The binder covered a surface of helices, strand residues and loops, with a largely hydrophobic pocket, exposed backbone and a neighbouring nonpolar patch. This surface belonged to an NADH:ubiquinone oxidoreductase 30kDa subunit domain-containing protein from Thermoprotei, and the binder was a 116-residue nanobody. All structures and binding effects described here were computed, not measured.

Target sequence: MAAKSKVRNVPEKVSRFLEELRKEFKDKILSIKVLTPIRAEVKIARNSHKQIIKWLRDRFAESSYLVTINTVDYIDRGDFELQYEIQLAEDDLKLHLTLKMDIPRANPEVETITDVVPGALLYECENYEMFGVRFIGHPALGKVFLPEDWPDNVYPLRKEVKLIKKVKKVR

Starting nanobody: QLQLVESGGGLVQAGGSLRLSCTASGSTDLMGWFRQGPGKEREFVAVIDTGSGRTYYVDSVKGRFTISRDNAKNTLYLQMNSLKSEDTAVYYCAAELNRGSFDPYWGKGTRVTVSS

Modelled complex:
């Protein structure tokens, strides 16, 4: 099945890769959007990220890398959306791939990928200290950027923390 | 192709110190140390971001180990103080040309044995 696209001229290599991805992971691929000839977003099932990233690593190892991990706070629907930003390269394929995965905001746990991509170690720490996402299996999950005396369980980029700081500051 | 050469391992008594070195044949974005003890899986020890100079350590070595880098020589160091028997392991240098690389480079390892 061809991927859904907002771009009329999807490169054949990109289209073929996305078909391979959907065939390999089937119901774990929830949706695919091709945004530009070199950018695609893939929404994936909860807890499927590690196996998909491992498959990408095994297929694209030489020139590919994890650019970063982002968290988007959808407080109104009770979710965090994790975004694994991946640059894929192979011969004449160039694709920036975003894997999007929703996790519950109330107990935000997700399996670490540090055993697949060791460089994810600091990216996972960043998302833990800013949003409180716990990366199960991470060898040293902790504060990297916040001051050591920063209060535990206060996650500065969560939307409710910003509102609390505004009220305190006014008083 | 990046080459990583470790040195500085050896036998040391508990409470003692060792300094490990790892020389990279070219530029890197991220360098770090991992270790593998007898019958255990490889575990993270310390990492340095070569651009920012920020360092990060596993909790069990904080305050005892210091990672540092000589950017001019592309050489990574691990100063290990107050060594304990549980620090006994083969220590591996790891490097990434780009942060988050799918296929990092690994050294062959250097053995550290801490005796009672």
């Amino acid at each position: 099945m061809a991927a859904k696209s907002k771009v009329r001229n999807v490169p054949e290599k990109v289209s073929r890769f996305l078909e391979e991805l959907r065939k390999e992971f089937k119901d774990k691929i929830l949706s695919i959007k091709v945004l530009t000839p070199i950018r695609a977003e893939v929404k994936i099932a909860r807890n499927s990220h590690k196996q998909i990233i491992k498959w990408l690593r095994d297929r694209f190892a030489e020139s590919s890398y994890l650019v970063t991990i982002n968290t988007v706070d959808y407080i109104d629907r009770g979710d965090f959306e994790l975004q694994y930003e991946i640059q894929l390269a192979e011969d004449d394929l160039k694709l920036h791939l975003t894997l999007k995965m929703d996790i519950p905001r109330a107990n935000p746990e997700v399996e670490t990928i540090t055993d697949v991509v060791p460089g994810a170690l600091l990216y996972e720490c960043e998302n833990y200290e800013m949003f409180g996402v716990r990366f199960i299996g991470h060898p040293a999950l902790g504060k990297v950027f916040l001051p050591e005396d920063w209060p535990d369980n206060v996650y500065p980029l969560r939307k409710e923390v910003k509102l609390i700081k505004k009220v305190k500051k006014v008083r | 192709q990046l080459q990583l050469v470790e040195s500085g391992g050896g036998l040391v008594q508990a409470g003692g110190s060792l300094r490990l070195s790892c020389t990279a044949s070219g530029s890197t974005d991220l360098m770090g140390w991992f270790r593998q003890g007898p019958g255990k899986e490889r575990e993270f020890v310390a990492v340095i971001d070569t651009g920012s100079g920020r360092t990060y350590y596993v909790d069990s070595v904080k305050g005892r180990f210091t990672i540092s880098r000589d950017n001019a020589k592309n050489t990574l160091y691990l100063q290990m103080n107050s060594l304990k028997s549980e620090d006994t392991a083969v220590y591996y240098c790891a490097a990434e040309l780009n942060r988050g690389s799918f296929d990092p480079y690994w050294g062959k390892g250097t053995r550290v044995t801490v005796s009672s």

Numbering runs sequentially along each chain, without an antibody scheme. At the start, binder Phe102 occupied the pocket formed by target Leu56, Arg57, Ser64, Tyr65, Leu66, Ile86 and Val117. Binder Gly100 and Phe102 made backbone hydrogen bonds to target Leu66 and Ser64, respectively. Binder Phe44, Val47, Arg54 and Tyr56 covered the patch around target Leu121, Leu122, Ala140 and Val144. Each step altered the running best, and its swaps were carried forward only if predicted binding improved.

## Step 1: E96K and N98R

Against the target, the E96K and N98R variant was predicted to perform worse than the starting design. Binder Glu96 had hydrogen-bonded to the backbone of target Gly119, and binder Asn98 had rested against target Tyr65. The variant could not be placed reliably, so the effect of each new positive charge remained unclear.

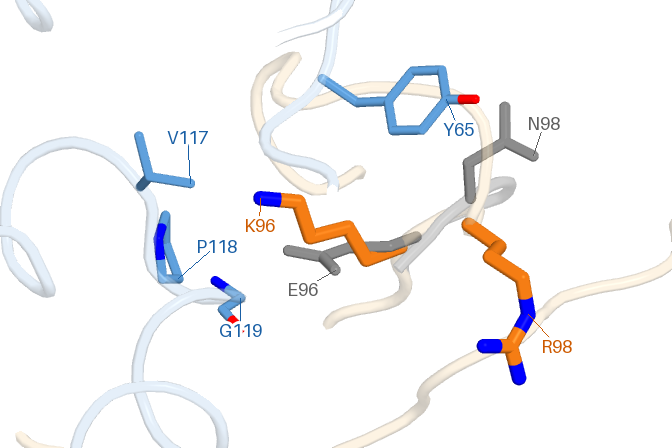
E96K and N98R laid onto the earlier pose, with old side chains gray, new ones orange, and target Tyr65, Val117, Pro118 and Gly119 blue. These views use one predicted model apiece and draw its polar contacts as dashes; the discussion ignores those that don't recur across predictions.

## Step 2: D103K

Once D103K was made, the running best was outperformed in the prediction. Like the aspartate, the lysine lay against target Ala61, but it added a salt bridge to target Glu62. Complementing that negative charge probably outweighed the lost contact between binder Pro104 and target Pro118. The swap was kept.

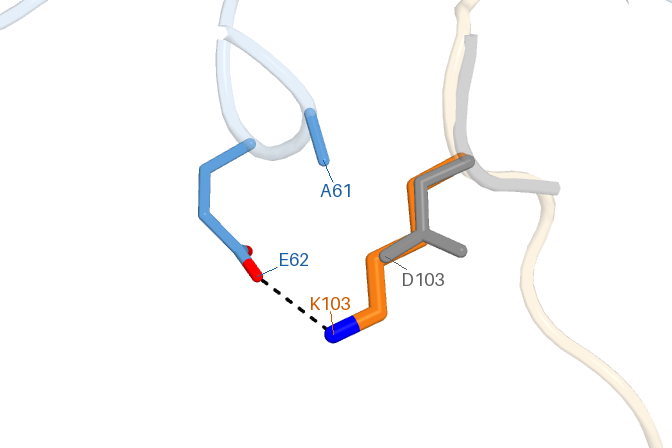
D103K beside target Ala61 and Glu62.

## Step 3: R54T and S101F

With R54T and S101F in place, modelled binding was weaker than for the running best. Binder Arg54 had leaned on target Phe145, while binder Ser101 had only grazed target Ser64, Tyr65 and Val117. Threonine may have been too short to replace arginine, but no dependable complex emerged to show this.

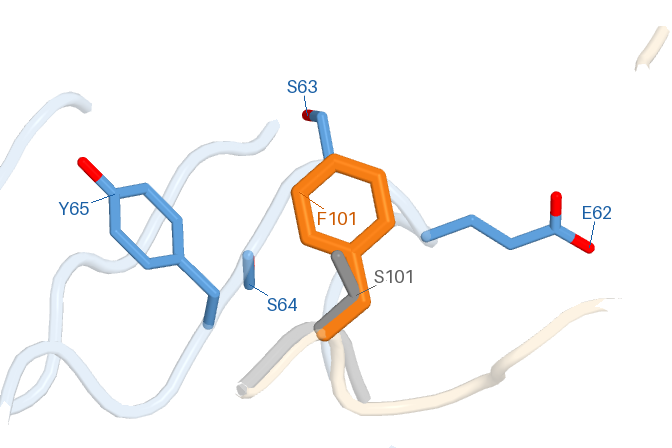
S101F with target Glu62, Ser63, Ser64 and Tyr65.

## Step 4: Y56H and S101F

On this prediction, Y56H and S101F made binding stronger, and both were kept. The smaller His56 ring gave up target Leu121 but retained the other contacts, including the hydrogen bond to the backbone of target Ala140. Binder Phe101 met target Tyr65, offering an aromatic surface that serine lacked. Elsewhere, binder Phe44 and Pro104 regained target Ala140 and Pro118, while binder Arg99 lost its salt bridge to target Glu126. Neither swap could be credited alone.

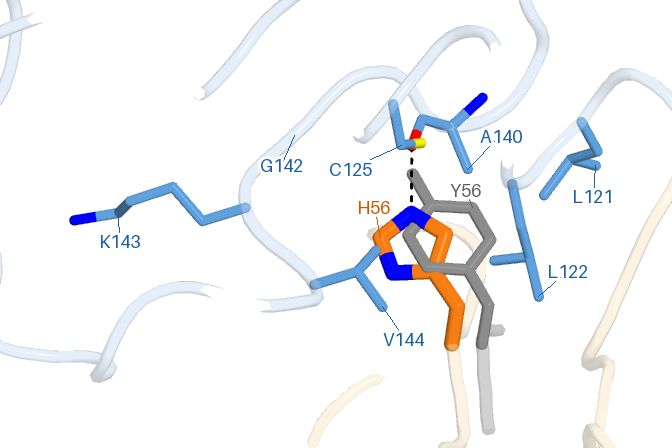
Y56H among target Leu121, Leu122, Cys125, Ala140 and Val144.

## Step 5: R99D and F101S

The R99D and F101S variant was predicted to perform far worse than the running best, and its placement was uncertain. The swaps removed the side chains lying against target Tyr123 and Tyr65. Aspartate may also have brought an unfavorable negative charge near target Glu126.

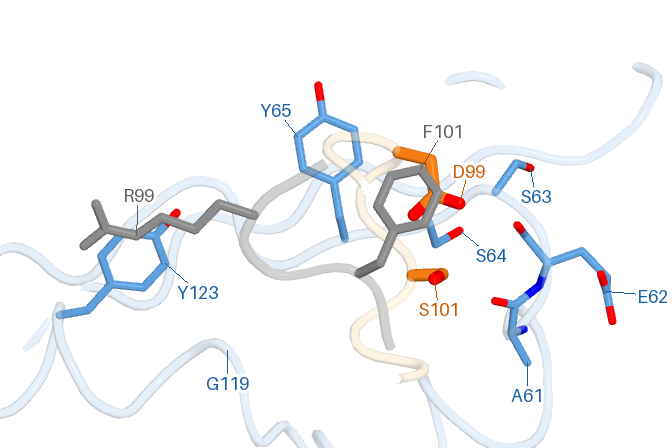
R99D and F101S laid onto the earlier pose, near target Glu62, Tyr65, Gly119 and Tyr123.

## Step 6: R54W and F101W

After R54W and F101W, the running best remained by far the better predicted binder. Binder Arg54 and Phe101 had contacted target Phe145 and Tyr65, and the variant had no trustworthy bound structure. Tryptophan may have been too bulky at either site, despite the aromatic neighbours.

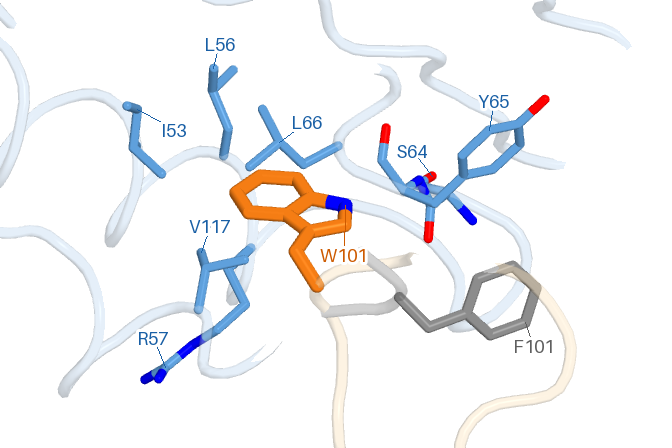
F101W with target Leu56, Arg57, Tyr65 and Val117.

## Step 7: E96R and F102H

With E96R and F102H in place, computed binding was far weaker, and the binding mode was unresolved. Arginine reversed the charge beside target Gly119, while histidine replaced the phenyl ring in the pocket. A more polar ring plausibly suited target Leu56, Ile86 and Val117 poorly, though either swap could have contributed.

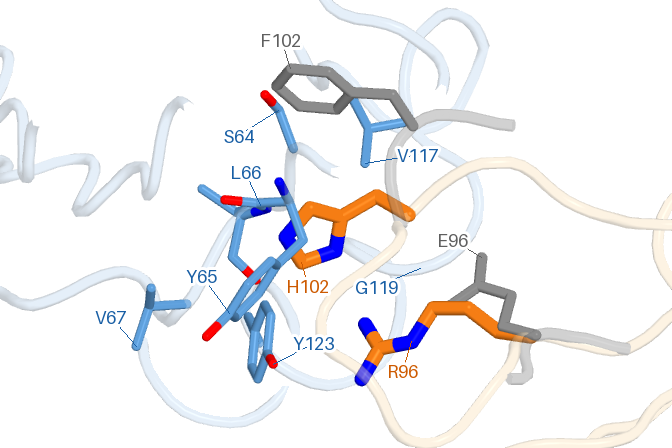
E96R and F102H laid onto the earlier pose, near target Ser64, Tyr65, Val117 and Gly119.

## Step 8: L30P and F102L

On this prediction, L30P and F102L made binding much weaker. Binder Leu102 merely brushed target Arg57, losing the pocket contacts and the backbone bond to target Ser64. Binder Pro30 lost a faint contact with target Leu122, and a new one between binder Leu97 and target Pro118 did not compensate. Hydrophobicity alone seemed insufficient for the pocket, although proline may also have distorted the binder.

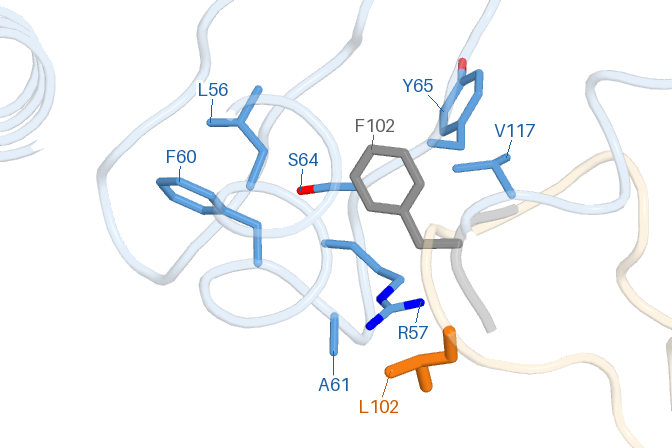
F102L with target Leu56, Arg57, Ser64, Tyr65 and Val117.

## Step 9: H56F and F102S

Against the target, the H56F and F102S variant was predicted to fare far worse than the running best. It found no convincing position. Phenylalanine at binder position 56 had no side-chain donor for the backbone of target Ala140, and serine was presumably too small and polar to fill the pocket.

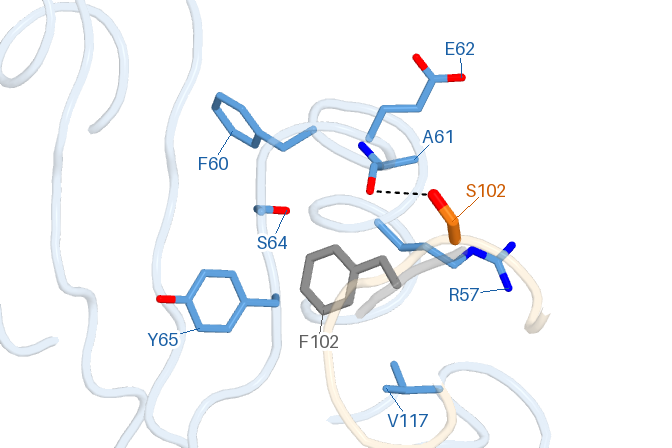
F102S with target Arg57, Ser64, Tyr65 and Val117.

## Step 10: E96D and F102Y

E96D and F102Y left the running best far ahead in predicted binding. The shorter Asp96 lost the hydrogen bond to target Gly119. Binder Tyr102 lay against target Arg57 and Ala61, without the deeper contacts or the bond to target Ser64. This suggested that the pocket had difficulty accepting an added hydroxyl, though the swap was not tested alone.

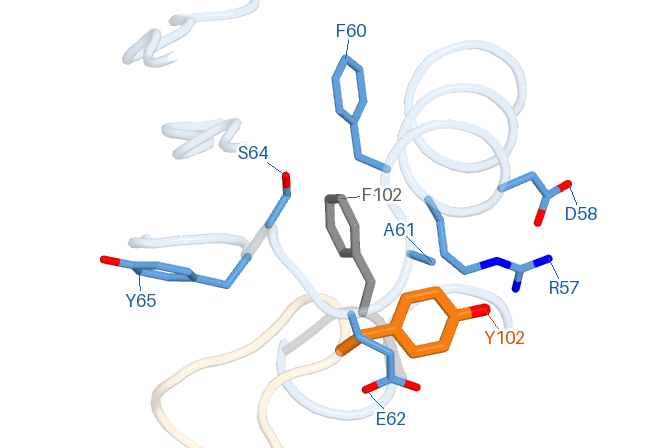
F102Y with target Arg57, Ala61, Ser64 and Tyr65.

## Step 11: E96I and R99L

With E96I and R99L in place, modelled binding was stronger, and both were carried forward. Binder Ile96 only skimmed target Gly119 and Leu122, giving up the glutamate's hydrogen bond. Binder Leu99 now bonded to that glycine backbone to backbone, and rested on target Pro118 instead of Tyr123. Nonpolar side chains plausibly suited this stretch because its backbone still had a partner.

Binder Arg54 also gained hydrogen bonds to the backbone of target Val144 and Leu146, and binder Leu30 settled against target Leu122. Binder Phe44 and Pro104 lost target Pro139 and Pro118.

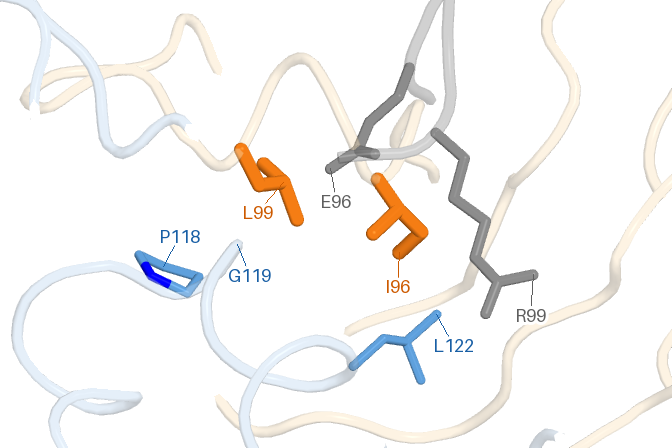
E96I and R99L, with the old binder laid onto the new pose, beside target Pro118, Gly119 and Leu122.

## Step 12: L99T

On this prediction, L99T made binding far weaker. Threonine lost the contacts with target Pro118 and Gly119 and only grazed target Glu62 and Ser64. The binder shifted, gaining some packing through its Phe44 and His56 but losing the hydrogen bonds from its Arg54 and Gly100. Leucine's longer nonpolar side chain had probably helped hold the interface in register.

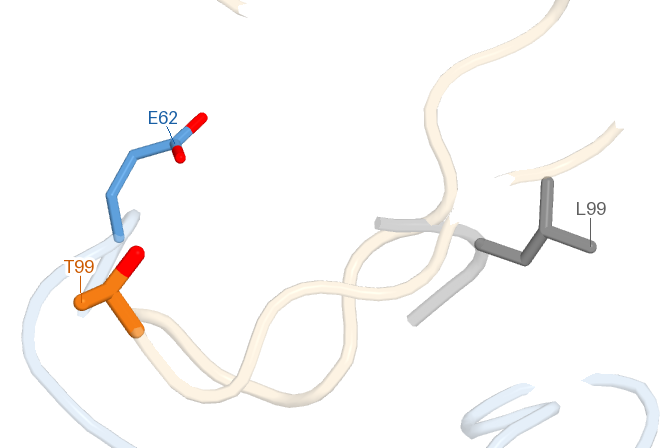
L99T, with the old binder laid onto the new pose, near target Glu62.

## Step 13: G100M and F101V

The G100M and F101V variant was predicted to perform far worse than the running best and could not be positioned with confidence. Binder Gly100 had paired with the backbone of target Leu66, and binder Phe101 had covered target Ser63 and Tyr65. Methionine may have obstructed that close approach, while valine offered less reach.

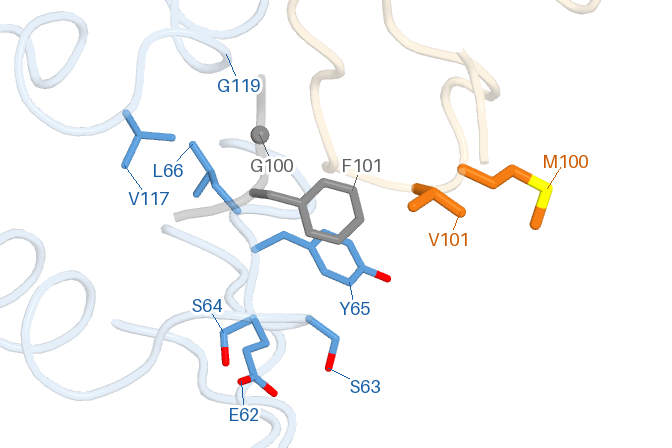
G100M and F101V laid onto the earlier pose, near target Ser63, Tyr65 and Leu66.

## Step 14: I96L

After I96L, the running best was still much the better predicted binder. Both isomers touched the target only lightly, so local contacts did not explain the size of the loss. Binder Val47 lost target Leu122 and binder Arg54 lost its hydrogen bonds, despite added packing by binder Phe44, Leu99 and Pro104. Isoleucine's branching may have supported the binder's shape.

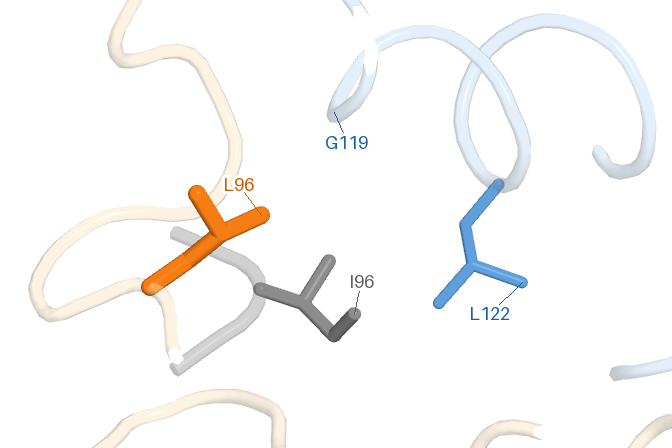
I96L beside target Gly119 and Leu122.

## Step 15: F101N and K103M

With F101N and K103M in place, computed binding was far weaker, and no reliable arrangement emerged. Asparagine removed the ring lying on target Ser63 and Tyr65. Binder Lys103 had by then only brushed target Arg57, Asp58 and Ala61, but its charge may still have complemented the nearby acids.

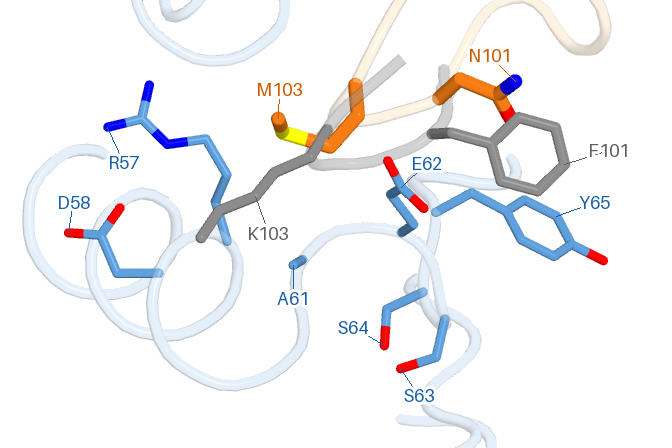
F101N and K103M with target Arg57, Asp58, Glu62 and Tyr65.

## The final design

The best design overall came from step 11 and carried Y56H, E96I, R99L, S101F and D103K. It was predicted to bind far better than the start, with a confidently modelled interface.

Final nanobody: QLQLVESGGGLVQAGGSLRLSCTASGSTDLMGWFRQGPGKEREFVAVIDTGSGRTHYVDSVKGRFTISRDNAKNTLYLQMNSLKSEDTAVYYCAAILNLGFFKPYWGKGTRVTVSS

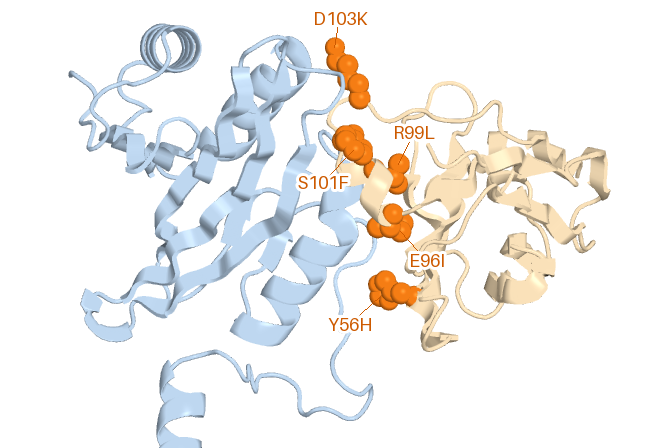
The whole final complex, with the target pale blue, the binder pale orange and side chains that differ from the start as orange spheres.

## What the target wanted

The predictions favored an interface centred on binder positions 99 to 102. Leucine at 99 rested on target Pro118, glycine at 100 paired with target Leu66, phenylalanine at 101 covered target Tyr65, and phenylalanine at 102 filled the pocket. Around this core, the favored binder had isoleucine at 96, a positive side chain at 103 near target Glu62, a hydrogen-bonding ring at 56 beside target Ala140, and arginine at 54 reaching the backbone of target Val144 and Leu146.

The clearest binder choices to avoid were threonine at 99 and leucine at 96, each very costly on its own. Every replacement of binder Phe102, Gly100 or Arg54 also lowered predicted binding, though always alongside another swap. Overall, the predictions favored closely fitting nonpolar side chains that preserved hydrogen bonds to the target's exposed backbone.